# Mutating a minibinder against an ABM domain-containing protein

The starting design is a helical minibinder of 79 residues that lays its second helix across an ABM domain-containing protein from Cytophagales.

Target sequence: MYARIVQVPLQPGAAEKATTYFRDTVGPALKQQTGFLNSRFLVNTDTNRCLMVTLWESAETRTAAETSGFLQNVLQHMKPFFAGLPTVDYYDVAVQVA

Starting binder: GLSPAERRRARREEAIRRAIEAVVEDEELSPAEKRRFRAKLVVMWVLPDPDKPYTPEQREMIRELRRDPKLRRVLAKLQ

The two are predicted to dock like this:
């Protein structure tokens, strides 16, 4: 299991709109991506920052979602909600506790 | 019709997409180097339009990326 994590500060008052956009637009589109497993959209309301967590079956499917432009288009459409530059990091999921 | 600004944006996005592909396909970069370059190239995709100021950190990241000899070697294949 392979994770891609985007962390970014949000514009003041944008957290609700970003959450709605992720739930209503990004989530359904993610479900159609080859190798997509699940996602979490996390918001820290004290610092007004979010994490976009996507989990993938393989490093290859995680990479293909980038090279196809899909994940970049998600960020491009969410850019109006951003107050600063995102960071992107890649992880192997070493342990999952359900 | 696309406006001139929209055409410039589209060309930049295509160039970044091709750069990401070239990094992924490169045979000399380590997996860690590929992930590092991909992360930074993805960030360049979402940078604000030229009429918005970049922070000093954003400008330094762009400069470092543009000057990286390993990335320059990989991107030379696209020209």
């Amino acid at each position: 299991m392979y994770a891609r994590i985007v962390q970014v500060p949000l514009q003041p008052g944008a957290a609700e709109k970003a959450t709605t956009y992720f739930r209503d637009t990004v989530g359904p589109a993610l479900k159609q991506q080859t190798g997509f497993l699940n996602s979490r959209f996390l918001v820290n309301t004290d610092t007004n920052r979010c994490l976009m967590v996507t989990l993938w079956e393989s490093a290859e499917t995680r990479t293909a979602a980038e090279t196809s432009g899909f994940l970049q288009n998600v960020l491009q459409h969410m850019k109006p909600f951003f107050a600063g530059l995102p960071t992107v990091d890649y992880y192997d999921v070493a342990v999952q506790v359900a | 019709g696309l406006s001139p600004a929209e055409r410039r944006r589209a060309r930049r996005e295509e160039a970044i997409r091709r750069a990401i592909e070239a990094v992924v396909e490169d045979e000399e970069l380590s997996p860690a180097e590929k992930r590092r370059f991909r992360a930074k190239l993805v960030v360049m995709w979402v940078l604000p339009d030229p009429d918005k100021p970049y922070t000093p950190e954003q400008r330094e990241m762009i400069r470092e990326l543009r000057r990286d000899p390993k990335l320059r070697r990989v991107l030379a294949k696209l020209q």

On binder helix 2, Arg35 and Arg38 meet target Tyr90, and Arg38 forms a salt bridge with target Glu66. Binder Ala39, Val42, Val43, Val46 and Leu47 cover a hydrophobic stretch made of target Leu75, Leu85, Pro86 and Val88. Helices 1 and 3 add flanking contacts. Every structure and binding outcome here is computed, and none is measured.

Each step mutates the current lead, the best binder so far, which is initially the starting design.

## Step 1: A39I, V42E, V43Y

Q: Would the A39I, V42E, V43Y variant be predicted to bind weaker than the current lead, or stronger?

A: Much weaker, most likely. The original helix 2 residues touch target Val88, Gln72 and Leu85, and the variant cannot be placed reliably. Added bulk and charge may suit this largely nonpolar surface poorly, though the mutations cannot be judged separately.

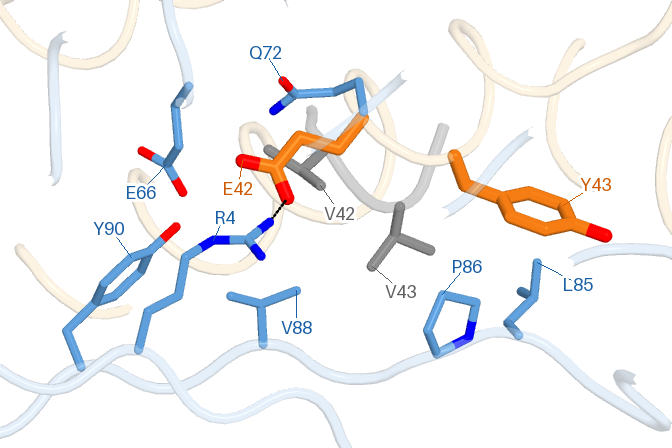
V42E and V43Y, with old side chains gray, new ones orange, and target residues including Gln72, Leu85 and Val88 blue. Throughout, dashed lines are the polar contacts of just the one model drawn; a bond that most other predictions lack is treated as absent in the text.

## Step 2: R38G

Q: Up, down or flat: how does R38G affect predicted binding?

A: Sharply down. Binder Arg38 pairs with target Glu66, hydrogen-bonds to target Thr63 and rests against target Tyr90. Glycine offers none of this and can loosen a helix, which may explain why no convincing complex emerges. Arginine seems worth keeping despite the nearby positive charge of target Arg62.

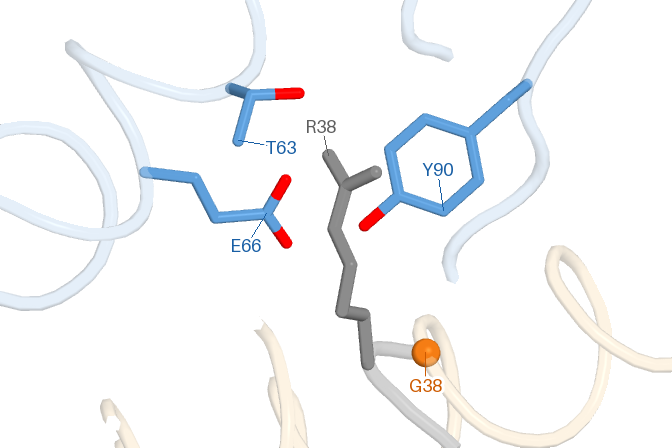
R38G beside target Thr63, Glu66 and Tyr90.

## Step 3: V42I

Q: Is V42I expected to be affinity-enhancing or affinity-reducing?

A: Expected to be neither. Valine touches target Gln72 and Val88, whereas isoleucine touches target Gln72 and Glu66. Binder Arg38 also loses its hold on target Thr63. The extra carbon seems to rearrange contacts without a net gain, so valine stays.

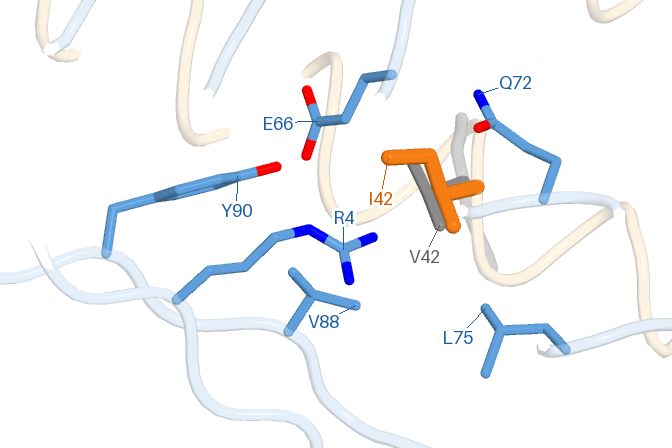
V42I near target Glu66, Gln72 and Val88.

## Step 4: R9Q, R38Q, Q58I

Q: Is the R9Q, R38Q, Q58I variant modelled to bind more tightly than the current lead?

A: No, less tightly. R9Q removes a like charge near target Lys79 and Q58I alters a neighbour of target Leu85, while R38Q gives up the salt bridge to target Glu66. The variant's position is uncertain. Step 2 makes the loss of binder Arg38 a plausible cause.

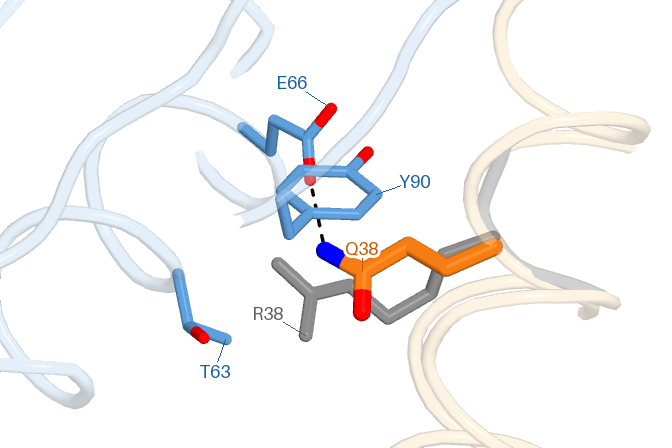
R38Q with target Thr63, Glu66 and Tyr90.

## Step 5: R35E, R38G, A39L

Q: Would predicted binding be weaker or stronger with R35E, R38G and A39L?

A: Far weaker, most likely. Both binder arginines beside target Tyr90 disappear, and the residue facing target Val88 grows. No dependable binding mode results. R38G is already damaging alone, so this says little about the other two mutations.

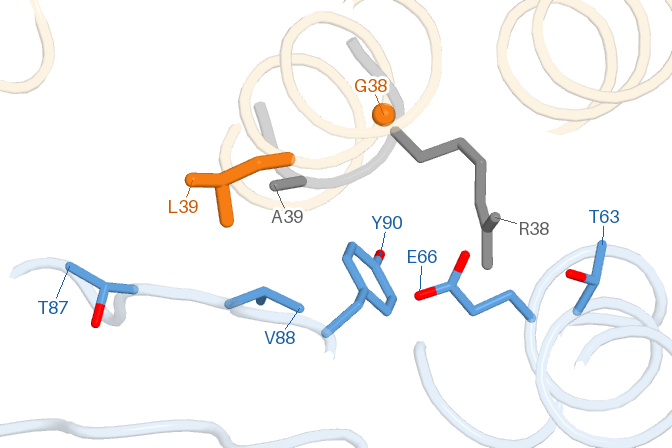
R38G and A39L, laid onto the earlier design's pose, by target Glu66, Val88 and Tyr90.

## Step 6: W45G, Q58E

Q: Do W45G and Q58E send computed binding up, down or leave it flat?

A: Down, by a wide margin. Binder Trp45 lies against target Gln72, and binder Gln58 against target Leu85. With both replaced, the binder has no trustworthy placement, and the contacts do not reveal why. The starting design remains the current lead.

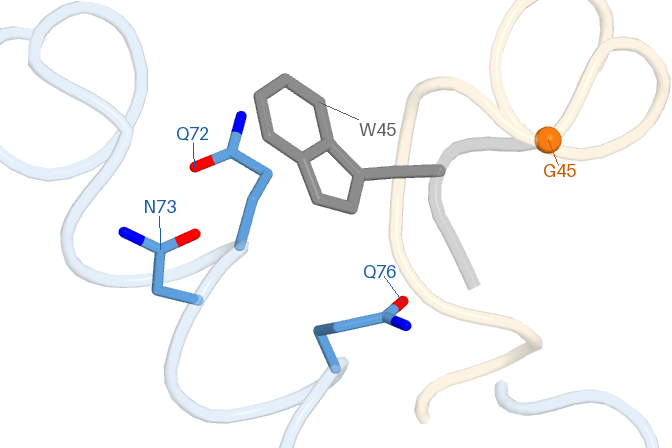
W45G, overlaid on the earlier design's pose, near target Gln72, Asn73 and Gln76.

## Step 7: R9K, A39K, L47R

Q: Are R9K, A39K and L47R together expected to enhance or reduce affinity?

A: Expected to reduce it. R9K keeps a positive charge near target Lys79, while A39K and L47R bring long, charged side chains to positions facing target Val88 and Leu85. The modelled complex is doubtful, but the cost of burying charge against nonpolar residues is a reasonable explanation.

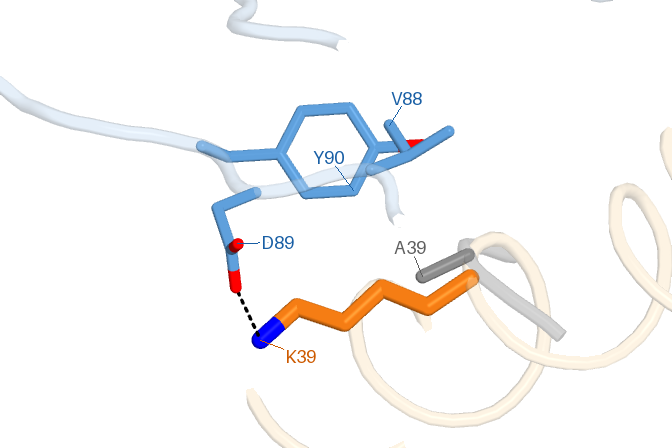
A39K opposite target Val88, Asp89 and Tyr90.

## Step 8: E13D, A39Y

Q: Is the E13D, A39Y variant predicted to bind more tightly than the current lead?

A: No, far less tightly. Binder Glu13 only grazes target Gln76, whereas binder Ala39 sits directly against target Val88. The variant finds no clear fit. Crowding by the tyrosine ring seems the likelier cause, although this step does not isolate it.

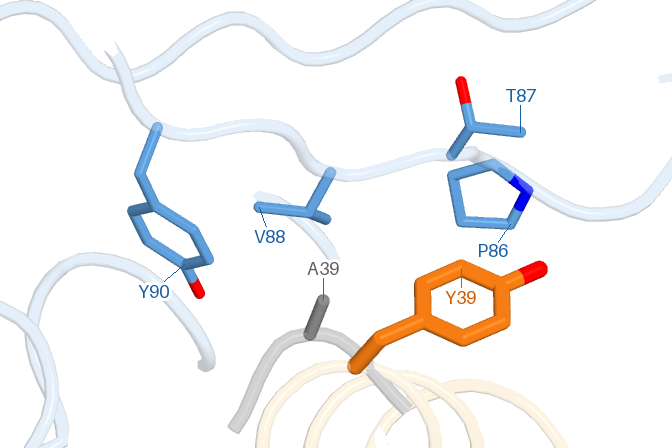
A39Y with target Pro86, Thr87, Val88 and Tyr90.

## Step 9: I20T, V46G, P48D

Q: Would I20T, V46G and P48D make modelled binding weaker or stronger?

A: Probably neither; roughly equal. V46G gives up contact with target Leu75 and Pro86, and P48D loses a faint touch on target Lys79. Meanwhile, binder Thr20 settles against target Glu66 and Thr67, where isoleucine hardly reaches the target. Gains and losses may cancel, and none of these mutations is kept.

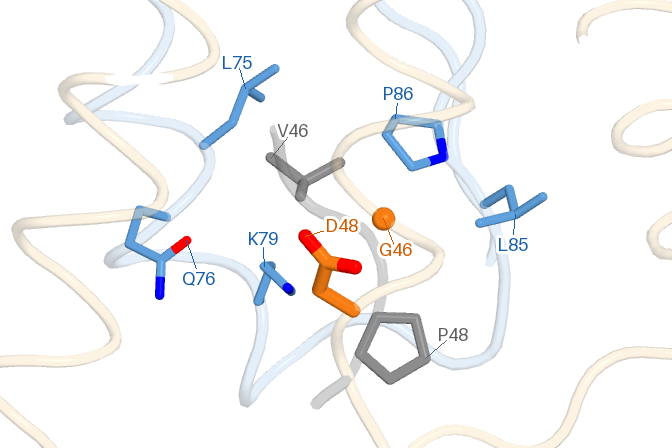
V46G and P48D near target Leu75, Lys79 and Pro86.

## Step 10: W45G, P48A

Q: Up, down or flat: what do W45G and P48A do to predicted binding?

A: Up. The tryptophan's contact with target Gln72 gives way to backbone hydrogen bonds from binder Gly45 to target Gln76 and from binder Val46 to target Lys79. Binder Ala48, like the proline, just brushes that lysine. Binder Val42 and Gln58 lose their packing against target Gln72 and Leu85, respectively.

Removing the ring may let the helix end approach these polar side chains. Yet W45G also appears in step 6, so its effect seems to depend on the accompanying mutation. This pair is carried forward as the current lead.

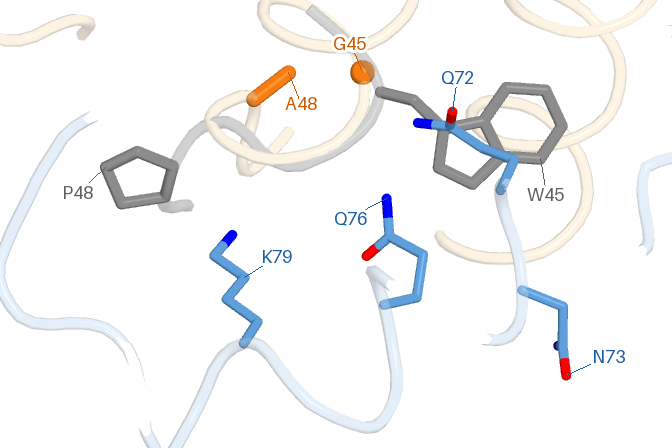
W45G and P48A beside target Gln72, Gln76 and Lys79.

## Step 11: R38N, V43M, L47Y

Q: Is the combination R38N, V43M, L47Y expected to be affinity-enhancing or affinity-reducing?

A: Expected to be strongly reducing. Asparagine cannot reproduce the salt bridge to target Glu66, and larger side chains replace those touching target Pro86 and Leu85. How the variant would sit is unresolved. The result fits the other losses of binder Arg38, though added bulk may contribute.

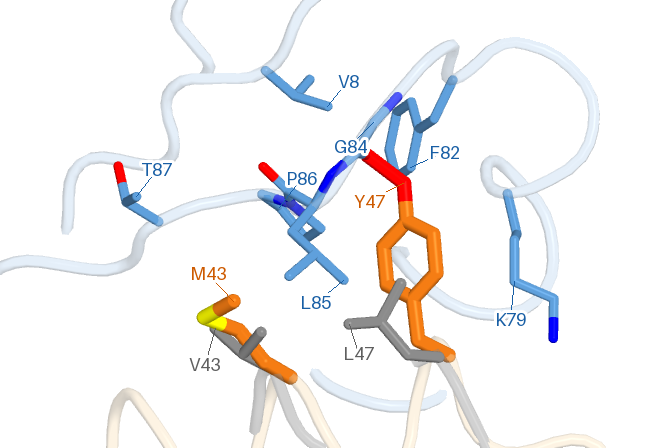
L47Y and V43M near target Lys79, Phe82, Leu85 and Pro86.

## Step 12: V42N

Q: Is the V42N variant computed to bind more tightly than the current lead?

A: No, about as tightly. Asparagine keeps valine's contact with target Val88 and its backbone hydrogen bond to target Gln72, and adds hydrogen bonds to target Arg4, Glu66, Gln72 and Tyr90. Polar groups must shed water to pair up, so the new bonds may merely repay that cost. The mutation is not kept.

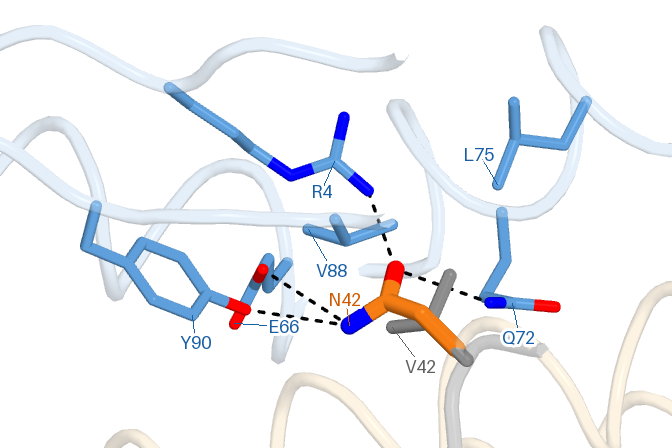
V42N among target Arg4, Glu66, Gln72 and Tyr90.

## Step 13: R17F

Q: Would the R17F variant be predicted to bind weaker or stronger?

A: Weaker, most likely. In the current lead, binder Arg17 on helix 1 lies along target Ser68 and Gly69. With phenylalanine, no reliable arrangement appears. A rigid, nonpolar ring probably suits this polar edge less well than a flexible arginine.

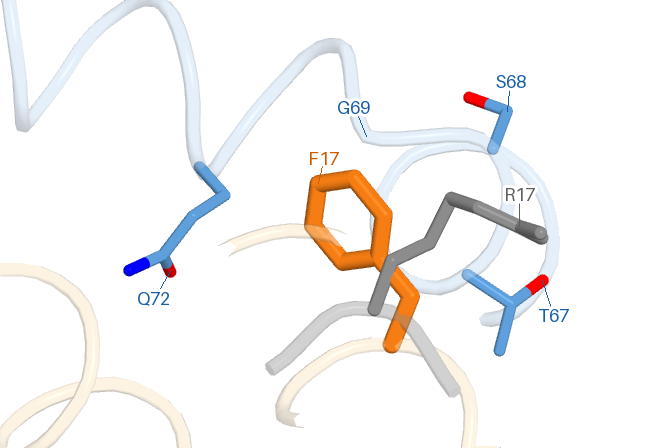
R17F next to target Thr67, Ser68 and Gly69.

## Step 14: A39F

Q: Is modelled binding up, down or flat with A39F?

A: Steeply down. A ring replaces the methyl group that meets target Val88, and the binder no longer docks convincingly. This single mutation suggests there is little spare room, consistent with the variants carrying isoleucine, leucine, lysine or tyrosine here.

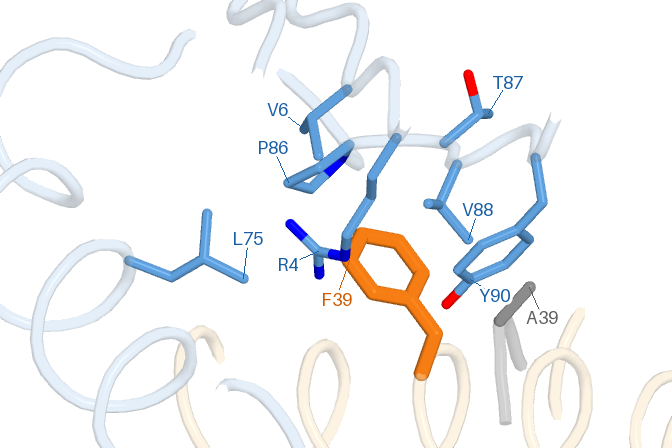
A39F facing target Pro86, Val88 and Tyr90.

## Step 15: I20N, V46D

Q: Are I20N and V46D expected to enhance or reduce affinity?

A: Expected to reduce it greatly. Binder Ile20 only skims the target, but binder Val46 nestles against target Leu75 and Lys79. The variant yields no credible complex. Since step 9 tolerates glycine at binder position 46, charge beside the leucine may matter more than losing valine, though I20N could share the blame.

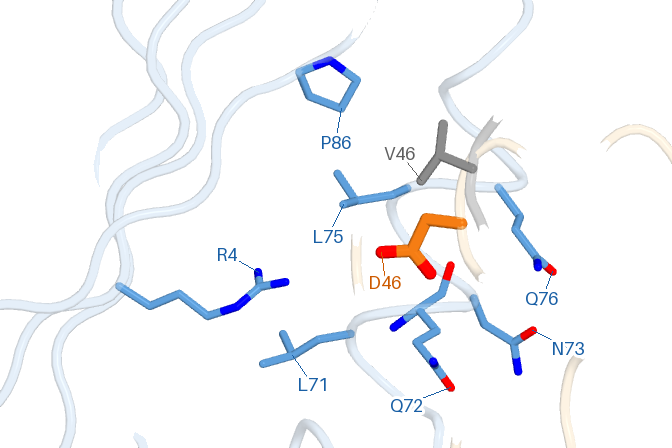
V46D near target Leu75, Gln76 and Pro86.

## Step 16: E13N, R35Y

Q: Is the E13N, R35Y variant predicted to bind more tightly than the current lead?

A: No, roughly as tightly. Binder Asn13 turns a glancing contact with target Gln76 into a hydrogen bond. Binder Tyr35 stays against target Tyr90 and hydrogen-bonds to target Arg62. The contacts leave the lack of gain unexplained, and the current lead stands.

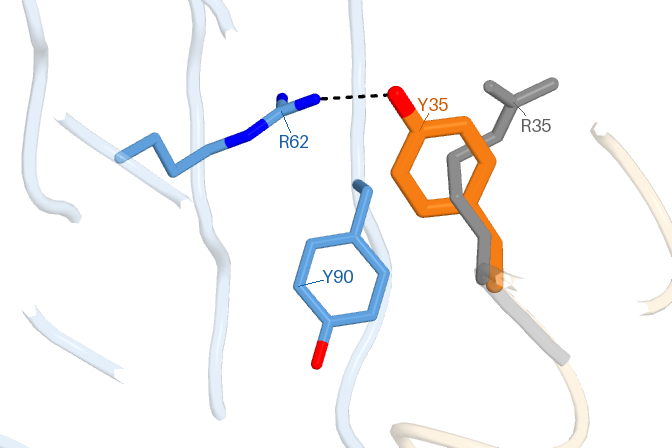
R35Y with target Arg62 and Tyr90.

## Step 17: E13Q

Q: Would E13Q make computed binding weaker or stronger?

A: Stronger, most likely. Glutamate scarcely reaches target Gln76, whereas glutamine rests against it. The two are similar in size, so the likely advantage is that a neutral amide is easier to bring out of water than a charged carboxylate. E13Q joins the current lead.

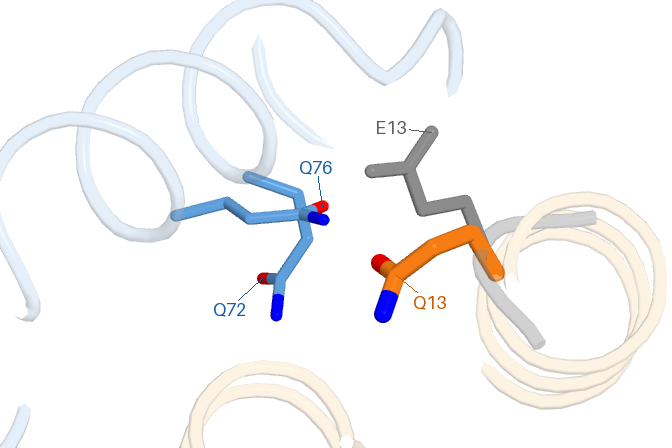
E13Q beside target Gln72 and Gln76.

## Step 18: V42A, Q58E, M61F

Q: Up, down or flat: how do V42A, Q58E and M61F affect predicted binding?

A: Up, by a large margin. Binder Ala42 keeps the backbone hydrogen bond to target Gln72 but drops valine's contacts with target Glu66 and Val88. On helix 3, Phe61 takes over methionine's contact with target Leu85, and binder Glu58 now reaches that leucine too. Binder Ile16 gains contact with target Gln72, while binder Ile20 leaves target Glu66.

A smaller central residue and fuller cover of the leucine may improve the fit, but no mutation can be credited alone. All three are kept.

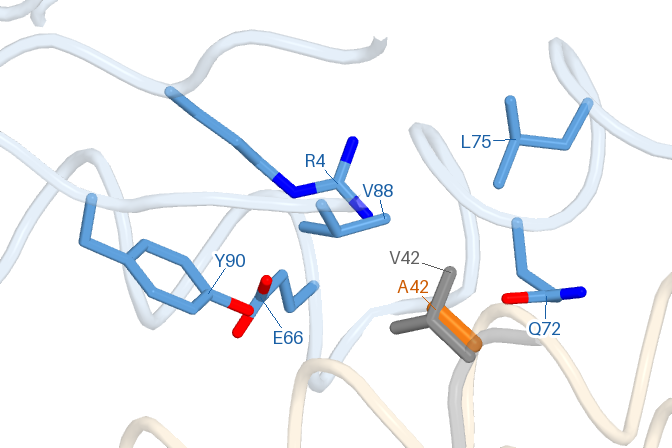
V42A near target Glu66, Gln72 and Val88.

## The resulting design

The best design overall comes from step 18 and carries E13Q, V42A, W45G, P48A, Q58E and M61F. It is predicted to bind far better than the start, with a confidently modelled interface.

Final binder: GLSPAERRRARRQEAIRRAIEAVVEDEELSPAEKRRFRAKLAVMGVLADPDKPYTPEEREFIRELRRDPKLRRVLAKLQ

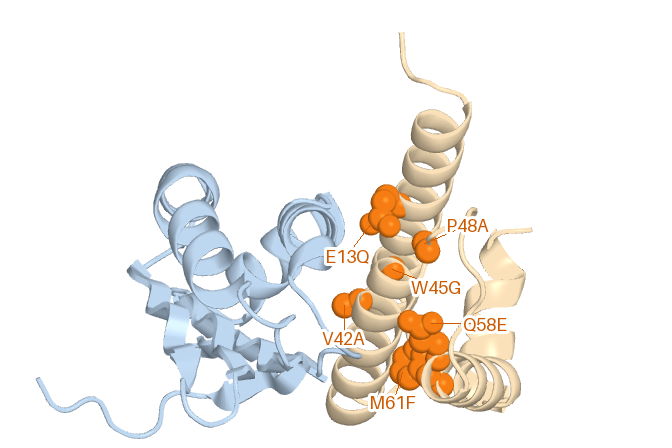
The whole final complex, with the target pale blue, the binder pale orange and side chains that differ from the start as orange spheres.

## What this target wants from a binder

The predictions favor a helix 2 with arginine at position 38, engaging target Thr63, Glu66 and Tyr90, and a small alanine at 39 against target Val88. Binder position 42 is more permissive, accepting valine, isoleucine, asparagine and, in the best combination, alanine. Nonpolar binder residues at 43, 46, 47 and 61 cover the patch formed by target Leu75, Phe82, Leu85 and Pro86.

On helix 1, they favor neutral glutamine at 13 beside target Gln76, and arginine at 17 along target Thr67 to Gly69. Binder Gly45 is supported only together with Ala48, and Ala42, Glu58 and Phe61 only as a set.

The predictions argue against replacing binder Arg38, enlarging Ala39 or putting phenylalanine at 17, and more tentatively against charge at 46 or 47. Extra hydrogen bonds alone do not ensure tighter predicted binding.